# Shaping a minibinder for a plant ribonucleotide reductase

A methionine near the end of the target chain sits between two helices of a 92-residue minibinder. The target sequence comes from the large subunit of ribonucleoside-diphosphate reductase in flowering plants (Mesangiospermae).

Target: MTANHPDYAILVARIVVLNLHKNTRKSFSETIKEMYGHYNERSGQKASLVADDVYEIIMKNAACLDSEIIYDRDFDYDYFGFKTLERSYLLKMSGKVVERPQHMLMRVAVGIHKDDIDSALRTYHMMSQRWFTHASPTLFNVGTPRPQPHGVGSLVKAMVE

Starting binder: MAELSDSRIRELAARVISDPEEFELFLDLVFIFQRVLGKPSSEVRYLYKELRNYYYASRRGRPPRLSREEAVEVQFKLVMLMREEFRRLRRR

Here is the predicted structure of the unmutated complex.
Amino acid sequence: MTANHPDYAILVARIVVLNLHKNTRKSFSETIKEMYGHYNERSGQKASLVADDVYEIIMKNAACLDSEIIYDRDFDYDYFGFKTLERSYLLKMSGKVVERPQHMLMRVAVGIHKDDIDSALRTYHMMSQRWFTHASPTLFNVGTPRPQPHGVGSLVKAMVE
Amino acid sequence: MAELSDSRIRELAARVISDPEEFELFLDLVFIFQRVLGKPSSEVRYLYKELRNYYYASRRGRPPRLSREEAVEVQFKLVMLMREEFRRLRRR
């Protein structure tokens, strides 16, 4: 089994994750700040990739949120799972991916729980411990400038307390 | 750290079920949390499947097998069972 698909996919995924890390900013809060300040070059209009309330919460809690991210968990994805995230779900500016998977998961956790930071951290750690292939685009777009969930955070909190 | 009452959890469940995007998000999160548990009980798996089937029937405009009130109760039971399983996991 020295060349079985699971082990090979993990090895190849490590290489592509290292390349993403080389080409992206490590700091979560600085990444969010960059994404929030994004504008459309043609129109000159603000084109923020982060919802206003999520941005404010992240900046207010930046030191705490930054310190809780475990970037080594980016290396737990297999190749195909990582390429799906990179192609379809990690946020991009001018065609270039600017998020790491851990950045995305923290953004999602804050989008679900808002200023309940303890719940956000708990949910972040729950989501980041394993790769999952069946989550919908709805999950990965939480925290972007779209209608934000209002009830699901409370149910999730009740479920994991 | 006040726990939500059972009636409040049912109220939230009803609101989540009524919004397709929130409902889908809830189902995604339960799917993920089942994997964190590793081996959730057969009852957790069953309730998740029943709730997911309700979502898909509703999304396609077909009459679901469960009534809306039954789906709210399934969601409530799922939340409570998942909580008990996470509490067991933490005690180990």
């Amino acid at each position: 089994m020295t060349a079985n698909h699971p082990d090979y996919a993990i090895l190849v995924a490590r290489i592509v994750v290292l390349n993403l890390h080389k080409n992206t900013r490590k700091s979560f809060s600085e990444t969010i700040k960059e994404m929030y300040g994004h504008y459309n070059e043609r129109s000159g209009q603000k084109a923020s990739l982060v919802a206003d309330d999520v941005y404010e919460i992240i900046m207010k809690n930046a030191a705490c949120l930054d310190s809780e991210i475990i970037y080594d968990r980016d290396f737990d994805y297999d190749y195909f799972g990582f390429k799906t995230l990179e192609r379809s779900y990690l946020l991009k500016m001018s065609g270039k991916v600017v998020e790491r998977p851990q950045h995305m998961l923290m953004r999602v956790a804050v989008g679900i729980h808002k200023d309940d930071i303890d719940s956000a951290l708990r949910t972040y750690h729950m989501m980041s411990q394993r790769w999952f292939t069946h989550a919908s685009p709805t999950l990965f777009n939480v925290g972007t400038p779209r209608p934000q969930p209002h009830g699901v955070g409370s149910l999730v909190k009740a479920m994991v307390e | 750290m006040a726990e939500l009452s059972d009636s409040r959890i049912r109220e939230l469940a009803a609101r989540v079920i009524s919004d397709p995007e929130e409902f889908e998000l809830f189902l995604d999160l339960v799917f993920i949390f089942q994997r964190v548990l590793g081996k959730p009980s057969s009852e957790v798996r069953y309730l998740y499947k029943e709730l997911r089937n309700y979502y898909y029937a509703s999304r396609r405009g077909r009459p679901p097998r469960l009534s809306r009130e039954e789906a709210v109760e399934v969601q409530f039971k799922l939340v409570m069972l998942m909580r008990e399983e996470f509490r067991r996991l933490r005690r180990r």

All structures and outcomes here are computed predictions, untested by experiment. Each round alters the best design so far and is compared with it. Residues numbered above 100 belong to the target, the rest to the binder.

## Round 1

What do D to M at position 28 and F to H at position 31 do to binding?

They weaken predicted binding. In helix 2, methionine keeps the aspartate's nonpolar contacts but cannot supply its hydrogen bonds to target S136. Histidine loses the phenylalanine's contact with target H134. Either loss could matter.

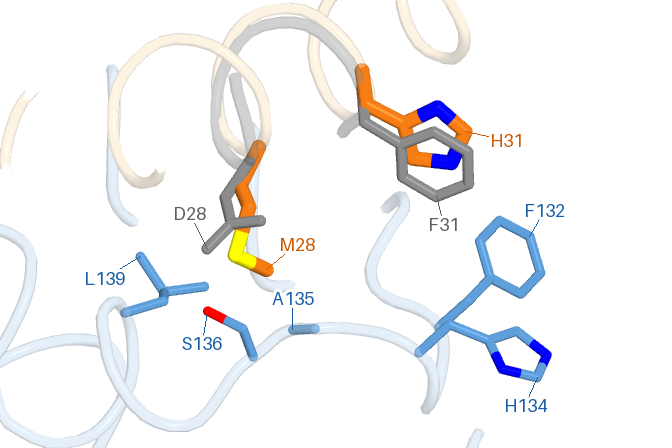
D to M at position 28 and F to H at position 31 near target H134, S136 and L139, with old side chains gray, new ones orange and target residues blue. Dashes in these pictures mark polar contacts in a single prediction; the text counts only contacts that most of the models share.

## Round 2

Imagine L to F at position 4, A to D at position 13 and L to F at position 25. How would affinity compare?

Predicted affinity is much lower, with no reliable binding arrangement. Positions 4 and 13 only graze the target beforehand, whereas L25 nestles among target L139, V142, P149 and V152. A rigid ring may fit poorly there.

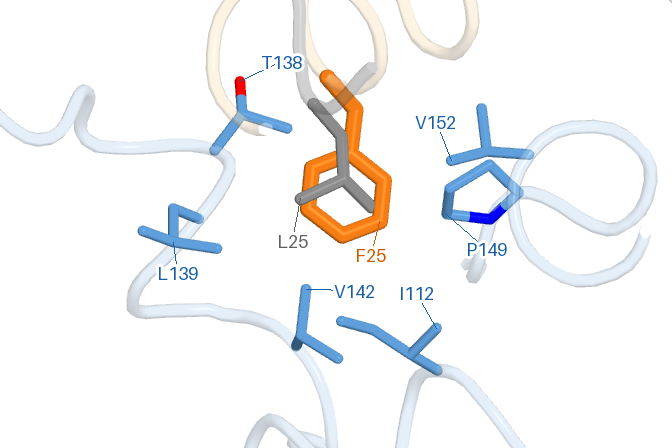
L to F at position 25 among target L139, V142, P149 and V152.

## Round 3

Will E to Y at position 21, I to H at position 32 and R to F at position 83 strengthen engagement?

No, predicted engagement is far weaker, and the binder's placement becomes uncertain. The original I32 rests against target M127 and F132, a greasy surface that may disfavor polar histidine. Helix 4 also gives up R83, which meets target M159.

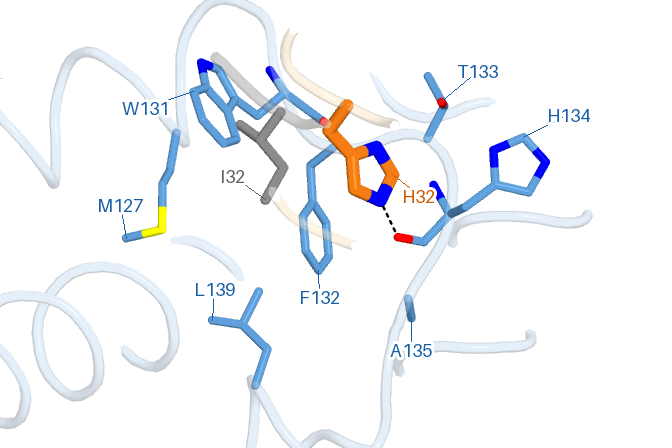
I to H at position 32 beside target M127 and F132.

## Round 4

After L to M at position 25, R to A at position 83 and F to V at position 86, does the binder attach better?

No, it is predicted to attach less well. Position 25 loses target V152, position 83 loses its backbone hydrogen bond to M159, and position 86 loses V160. Together these suggest a looser fit.

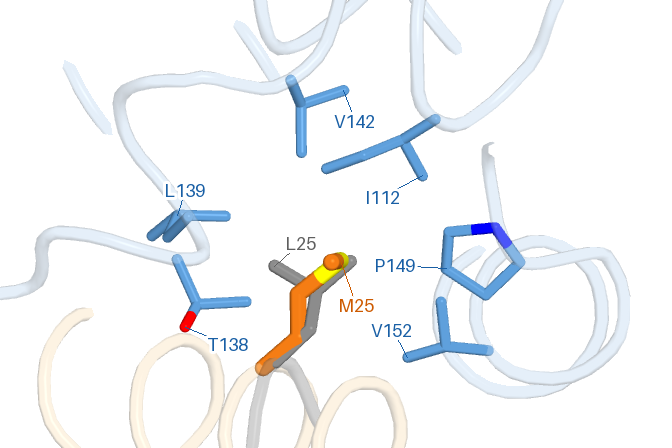
L to M at position 25 near target L139, V142 and V152.

## Round 5

What happens with L to T at position 4 and F to L at position 86?

Predicted binding improves, and both substitutions carry forward. Threonine forms hydrogen bonds with target E161, where leucine only brushed S154. L86 keeps a nonpolar contact with target M126 but leaves V160, while binder I9 gains target A158. Neither substitution can take sole credit.

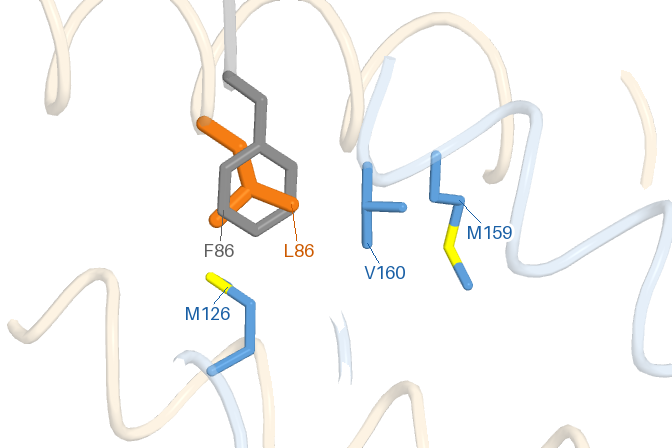
F to L at position 86 near target M126 and V160.

## Round 6

What would you expect from L to S at position 12 and L to D at position 25?

Binding is predicted to weaken sharply, leaving no dependable pose. In helix 1, serine replaces a leucine lying against target S154 and L155. Aspartate puts a charge in the nonpolar pocket around position 25, probably at considerable cost.

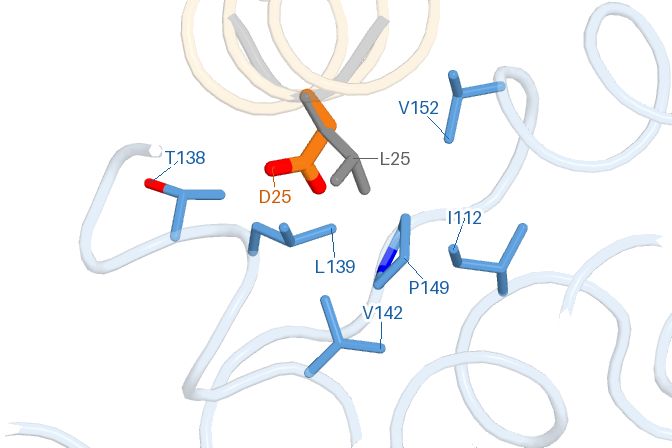
L to D at position 25, laid onto the earlier pose near target L139, V142 and V152.

## Round 7

What do E to H at position 3, E to M at position 24 and L to N at position 86 do?

They weaken predicted binding. Position 3 stays peripheral, while methionine loses the glutamate's hydrogen bond to target T138. N86 trades nonpolar contact with target M126 for a hydrogen bond to the V160 backbone, perhaps a poor exchange.

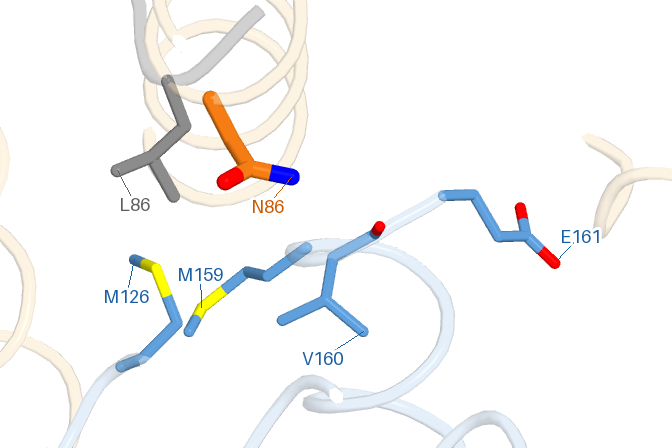
L to N at position 86 near target M126 and V160.

## Round 8

Imagine R to Y at position 83 and R to I at position 87. How would affinity compare?

Modelled affinity falls steeply, and no trustworthy complex emerges. Beforehand, R83 forms a salt bridge with target E161, and R87 hydrogen-bonds to its backbone. Removing both positive charges plausibly leaves this acidic chain end poorly partnered.

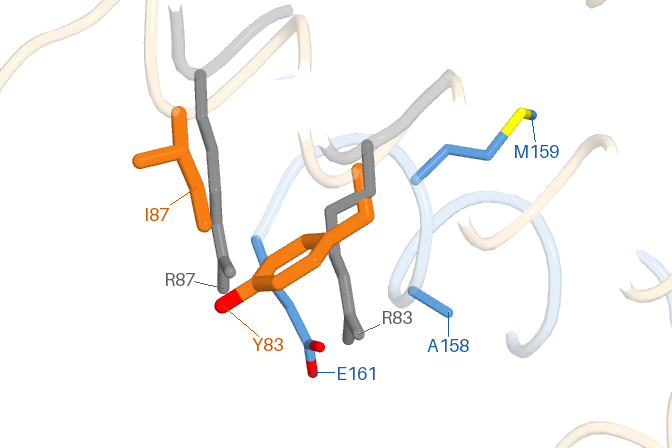
R to Y at position 83 and R to I at position 87, laid onto the earlier pose near target M159 and E161.

## Round 9

Will L to A at position 12, Q to M at position 34 and R to G at position 35 strengthen engagement?

Yes, predicted engagement is stronger, and all three carry forward. A12 meets target G151 and L155, and binder Q75 and V79 now reach L155 too, so the small side chain may permit a closer approach. Position 34 still makes no lasting contact. The gain comes despite lost hydrogen bonds at positions 4 and 35.

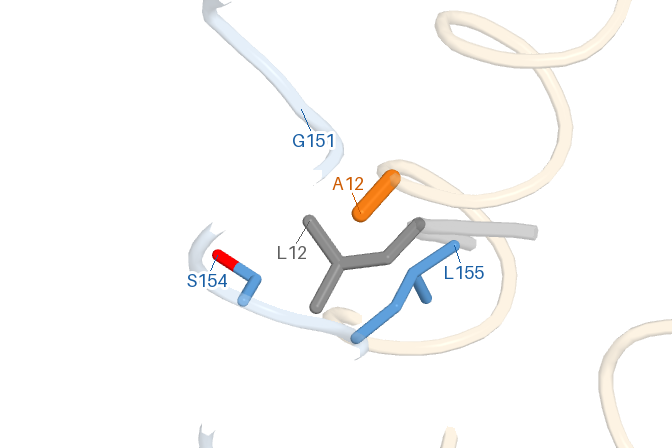
L to A at position 12 beside target G151, S154 and L155.

## Round 10

After L to Y at position 25, F to N at position 31 and I to S at position 32, is attachment better?

No, predicted attachment is much poorer. Tyrosine loses target L139 and V142, and asparagine only skims H134. Serine leaves target M127 and F132 for L139 and the S136 backbone. Its new hydrogen bond apparently cannot offset the lost nonpolar fit.

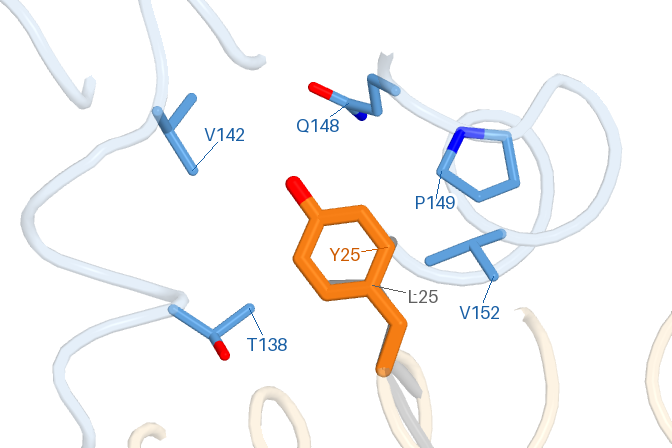
L to Y at position 25 near target T138, P149 and V152, with the old binder laid onto the new pose.

## Round 11

What happens with A to L at position 12 and D to S at position 28?

Predicted binding gets much weaker. Leucine swaps target G151 for S154, and the shorter serine loses the aspartate's hydrogen bonds to S136. Earlier leading designs tolerate L12, which casts suspicion on position 28.

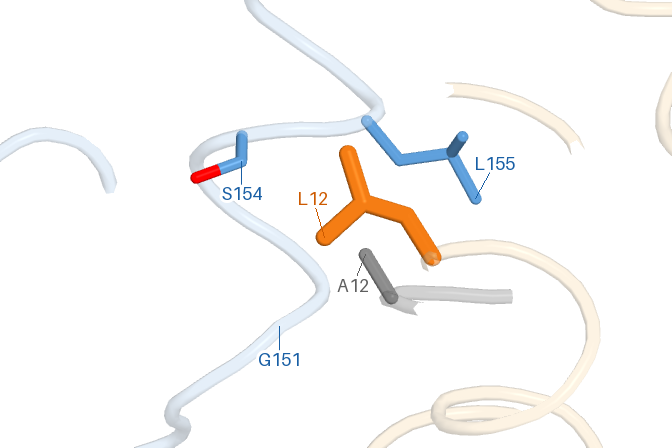
A to L at position 12 near target G151, S154 and L155.

## Round 12

What would you expect from E to F at position 22, I to V at position 32 and R to K at position 83?

Expected binding weakens. Phenylalanine lies along target Q148 to H150 but cannot make the glutamate's hydrogen bonds to the backbone of H150 to V152. Valine loses target F132 and scarcely reaches M127. Lysine preserves the arginine's contacts, making it a less obvious cause.

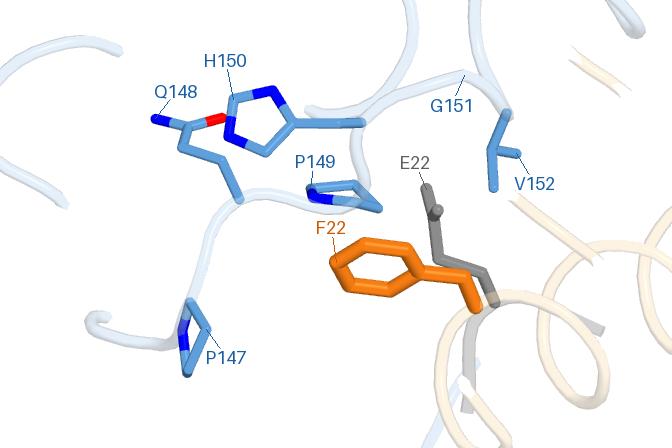
E to F at position 22 along target Q148 to V152.

## Round 13

What do E to D at position 21, I to A at position 32 and R to H at position 90 do?

They greatly weaken predicted binding. Each side chain shortens and loses a partner. Position 21 drops its salt bridge with target R146, position 32 leaves M127, and position 90 stops hydrogen-bonding to the V160 and E161 backbone.

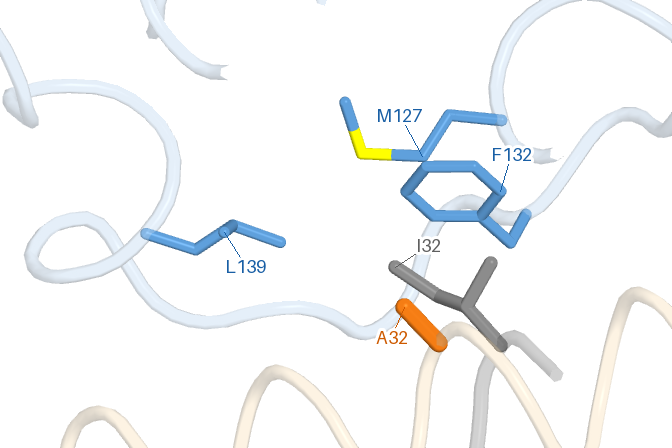
I to A at position 32 near target M127 and F132.

## Round 14

Imagine R to E at position 15, L to I at position 29 and V to A at position 74. How would affinity compare?

Predicted affinity is higher, and all three carry forward. E15 settles against target H150, which arginine only grazed. I29 keeps target I112 and exchanges L139 for V156, so its branching may suit this nonpolar recess. Position 74 remains without steady contact, and the individual contributions are unresolved.

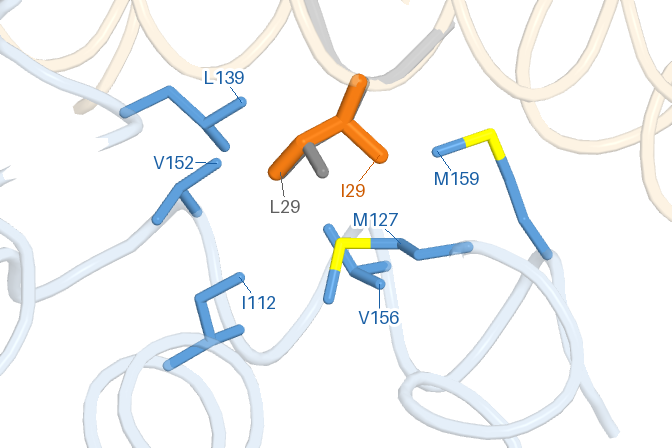
L to I at position 29 among target I112, L139 and V156.

## Round 15

Will V to Q at position 16, E to R at position 24 and R to Y at position 90 strengthen engagement?

No, modelled engagement is far weaker. Polar glutamine loses the valine's contacts with target G151 and V152, and R24 drops the hydrogen bond to T138. Y90 meets target M126 and Q129 but gives up bonding to the E161 backbone.

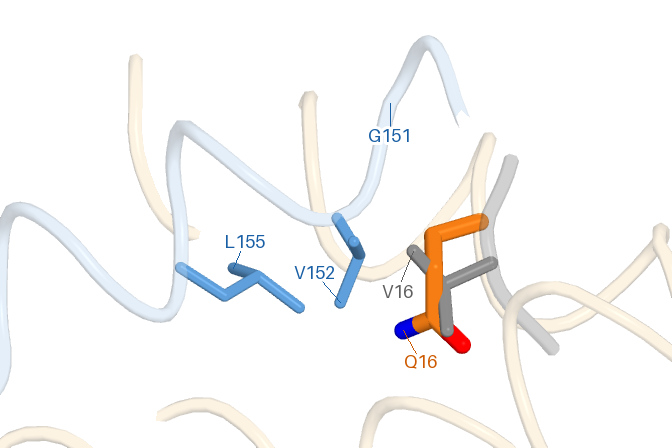
V to Q at position 16 near target G151, V152 and L155.

## Round 16

After A to L at position 12, E to R at position 21 and L to K at position 86, is attachment better?

No, the binder is predicted to attach far less well. Leucine again loses target G151. R21 replaces the salt bridge to target R146 with a like charge, which may repel. K86 adds contact with target V160 but brings charge beside nonpolar M126.

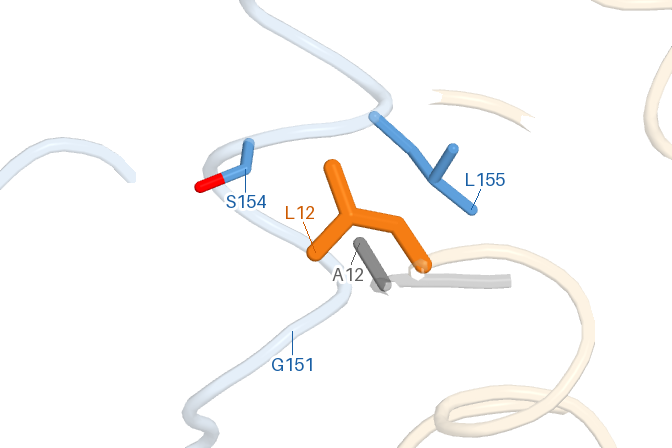
A to L at position 12 beside target G151, S154 and L155.

## Round 17

What happens with E to T at position 21, V to A at position 79 and R to Q at position 83?

Predicted binding gets weaker. The neutral replacements lose the salt bridges to target R146 and E161, although Q83 hydrogen-bonds to the A158 backbone. Alanine largely vacates the valine's place against target L155, A158 and M159.

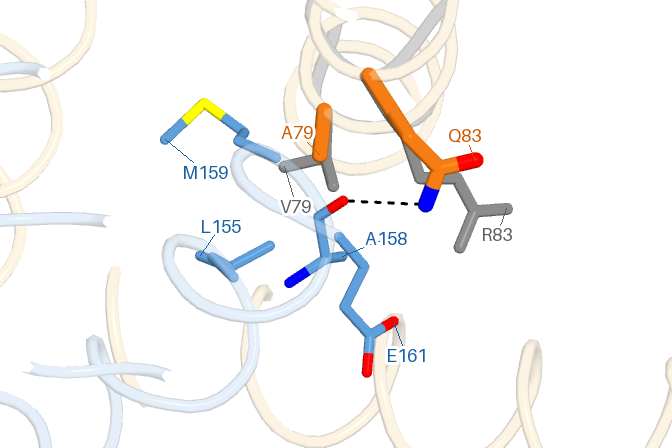
R to Q at position 83 and V to A at position 79 near target L155, A158, M159 and E161.

## What this target wants

The best design overall comes from round 14 and includes the substitutions from rounds 5 and 9. Its interface is confidently modelled, and its predicted binding far exceeds the starting design's.

Final binder: MAETSDSRIREAAAEVISDPEEFELFLDIVFIFMGVLGKPSSEVRYLYKELRNYYYASRRGRPPRLSREEAVEAQFKLVMLMREELRRLRRR

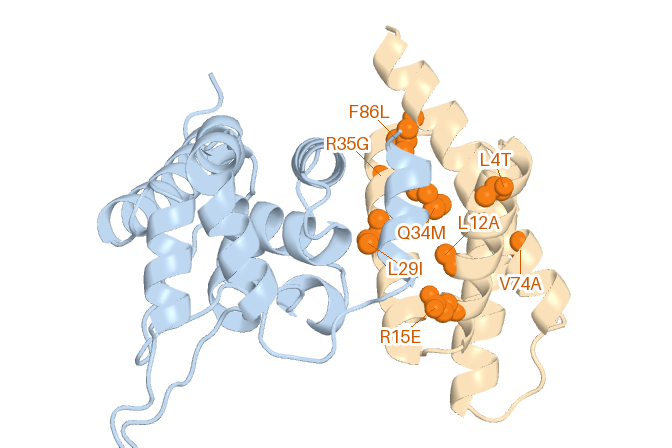
The final complex, with the target pale blue, the binder pale orange and side chains that differ from the start as orange spheres.

Because substitutions come in groups, preferences at single positions are inferences. The predictions favor a nonpolar core on helix 2, with leucine at 25 and isoleucine at 29 and 32, alongside the untested F33. Around it they favor small A12 and V16 near target G151, F31 against H134, V79 against M159 and L86 against M126.

At the rim, they favor acidic side chains, with E21 for target R146, E22 for the backbone around G151, E24 for T138 and D28 for S136. Arginines at 83, 87 and 90 suit target E161.

The predictions argue against rings or charge at 25, smaller or polar residues at 32, polar residues at 16 or 86, and trading away the rim's charged side chains.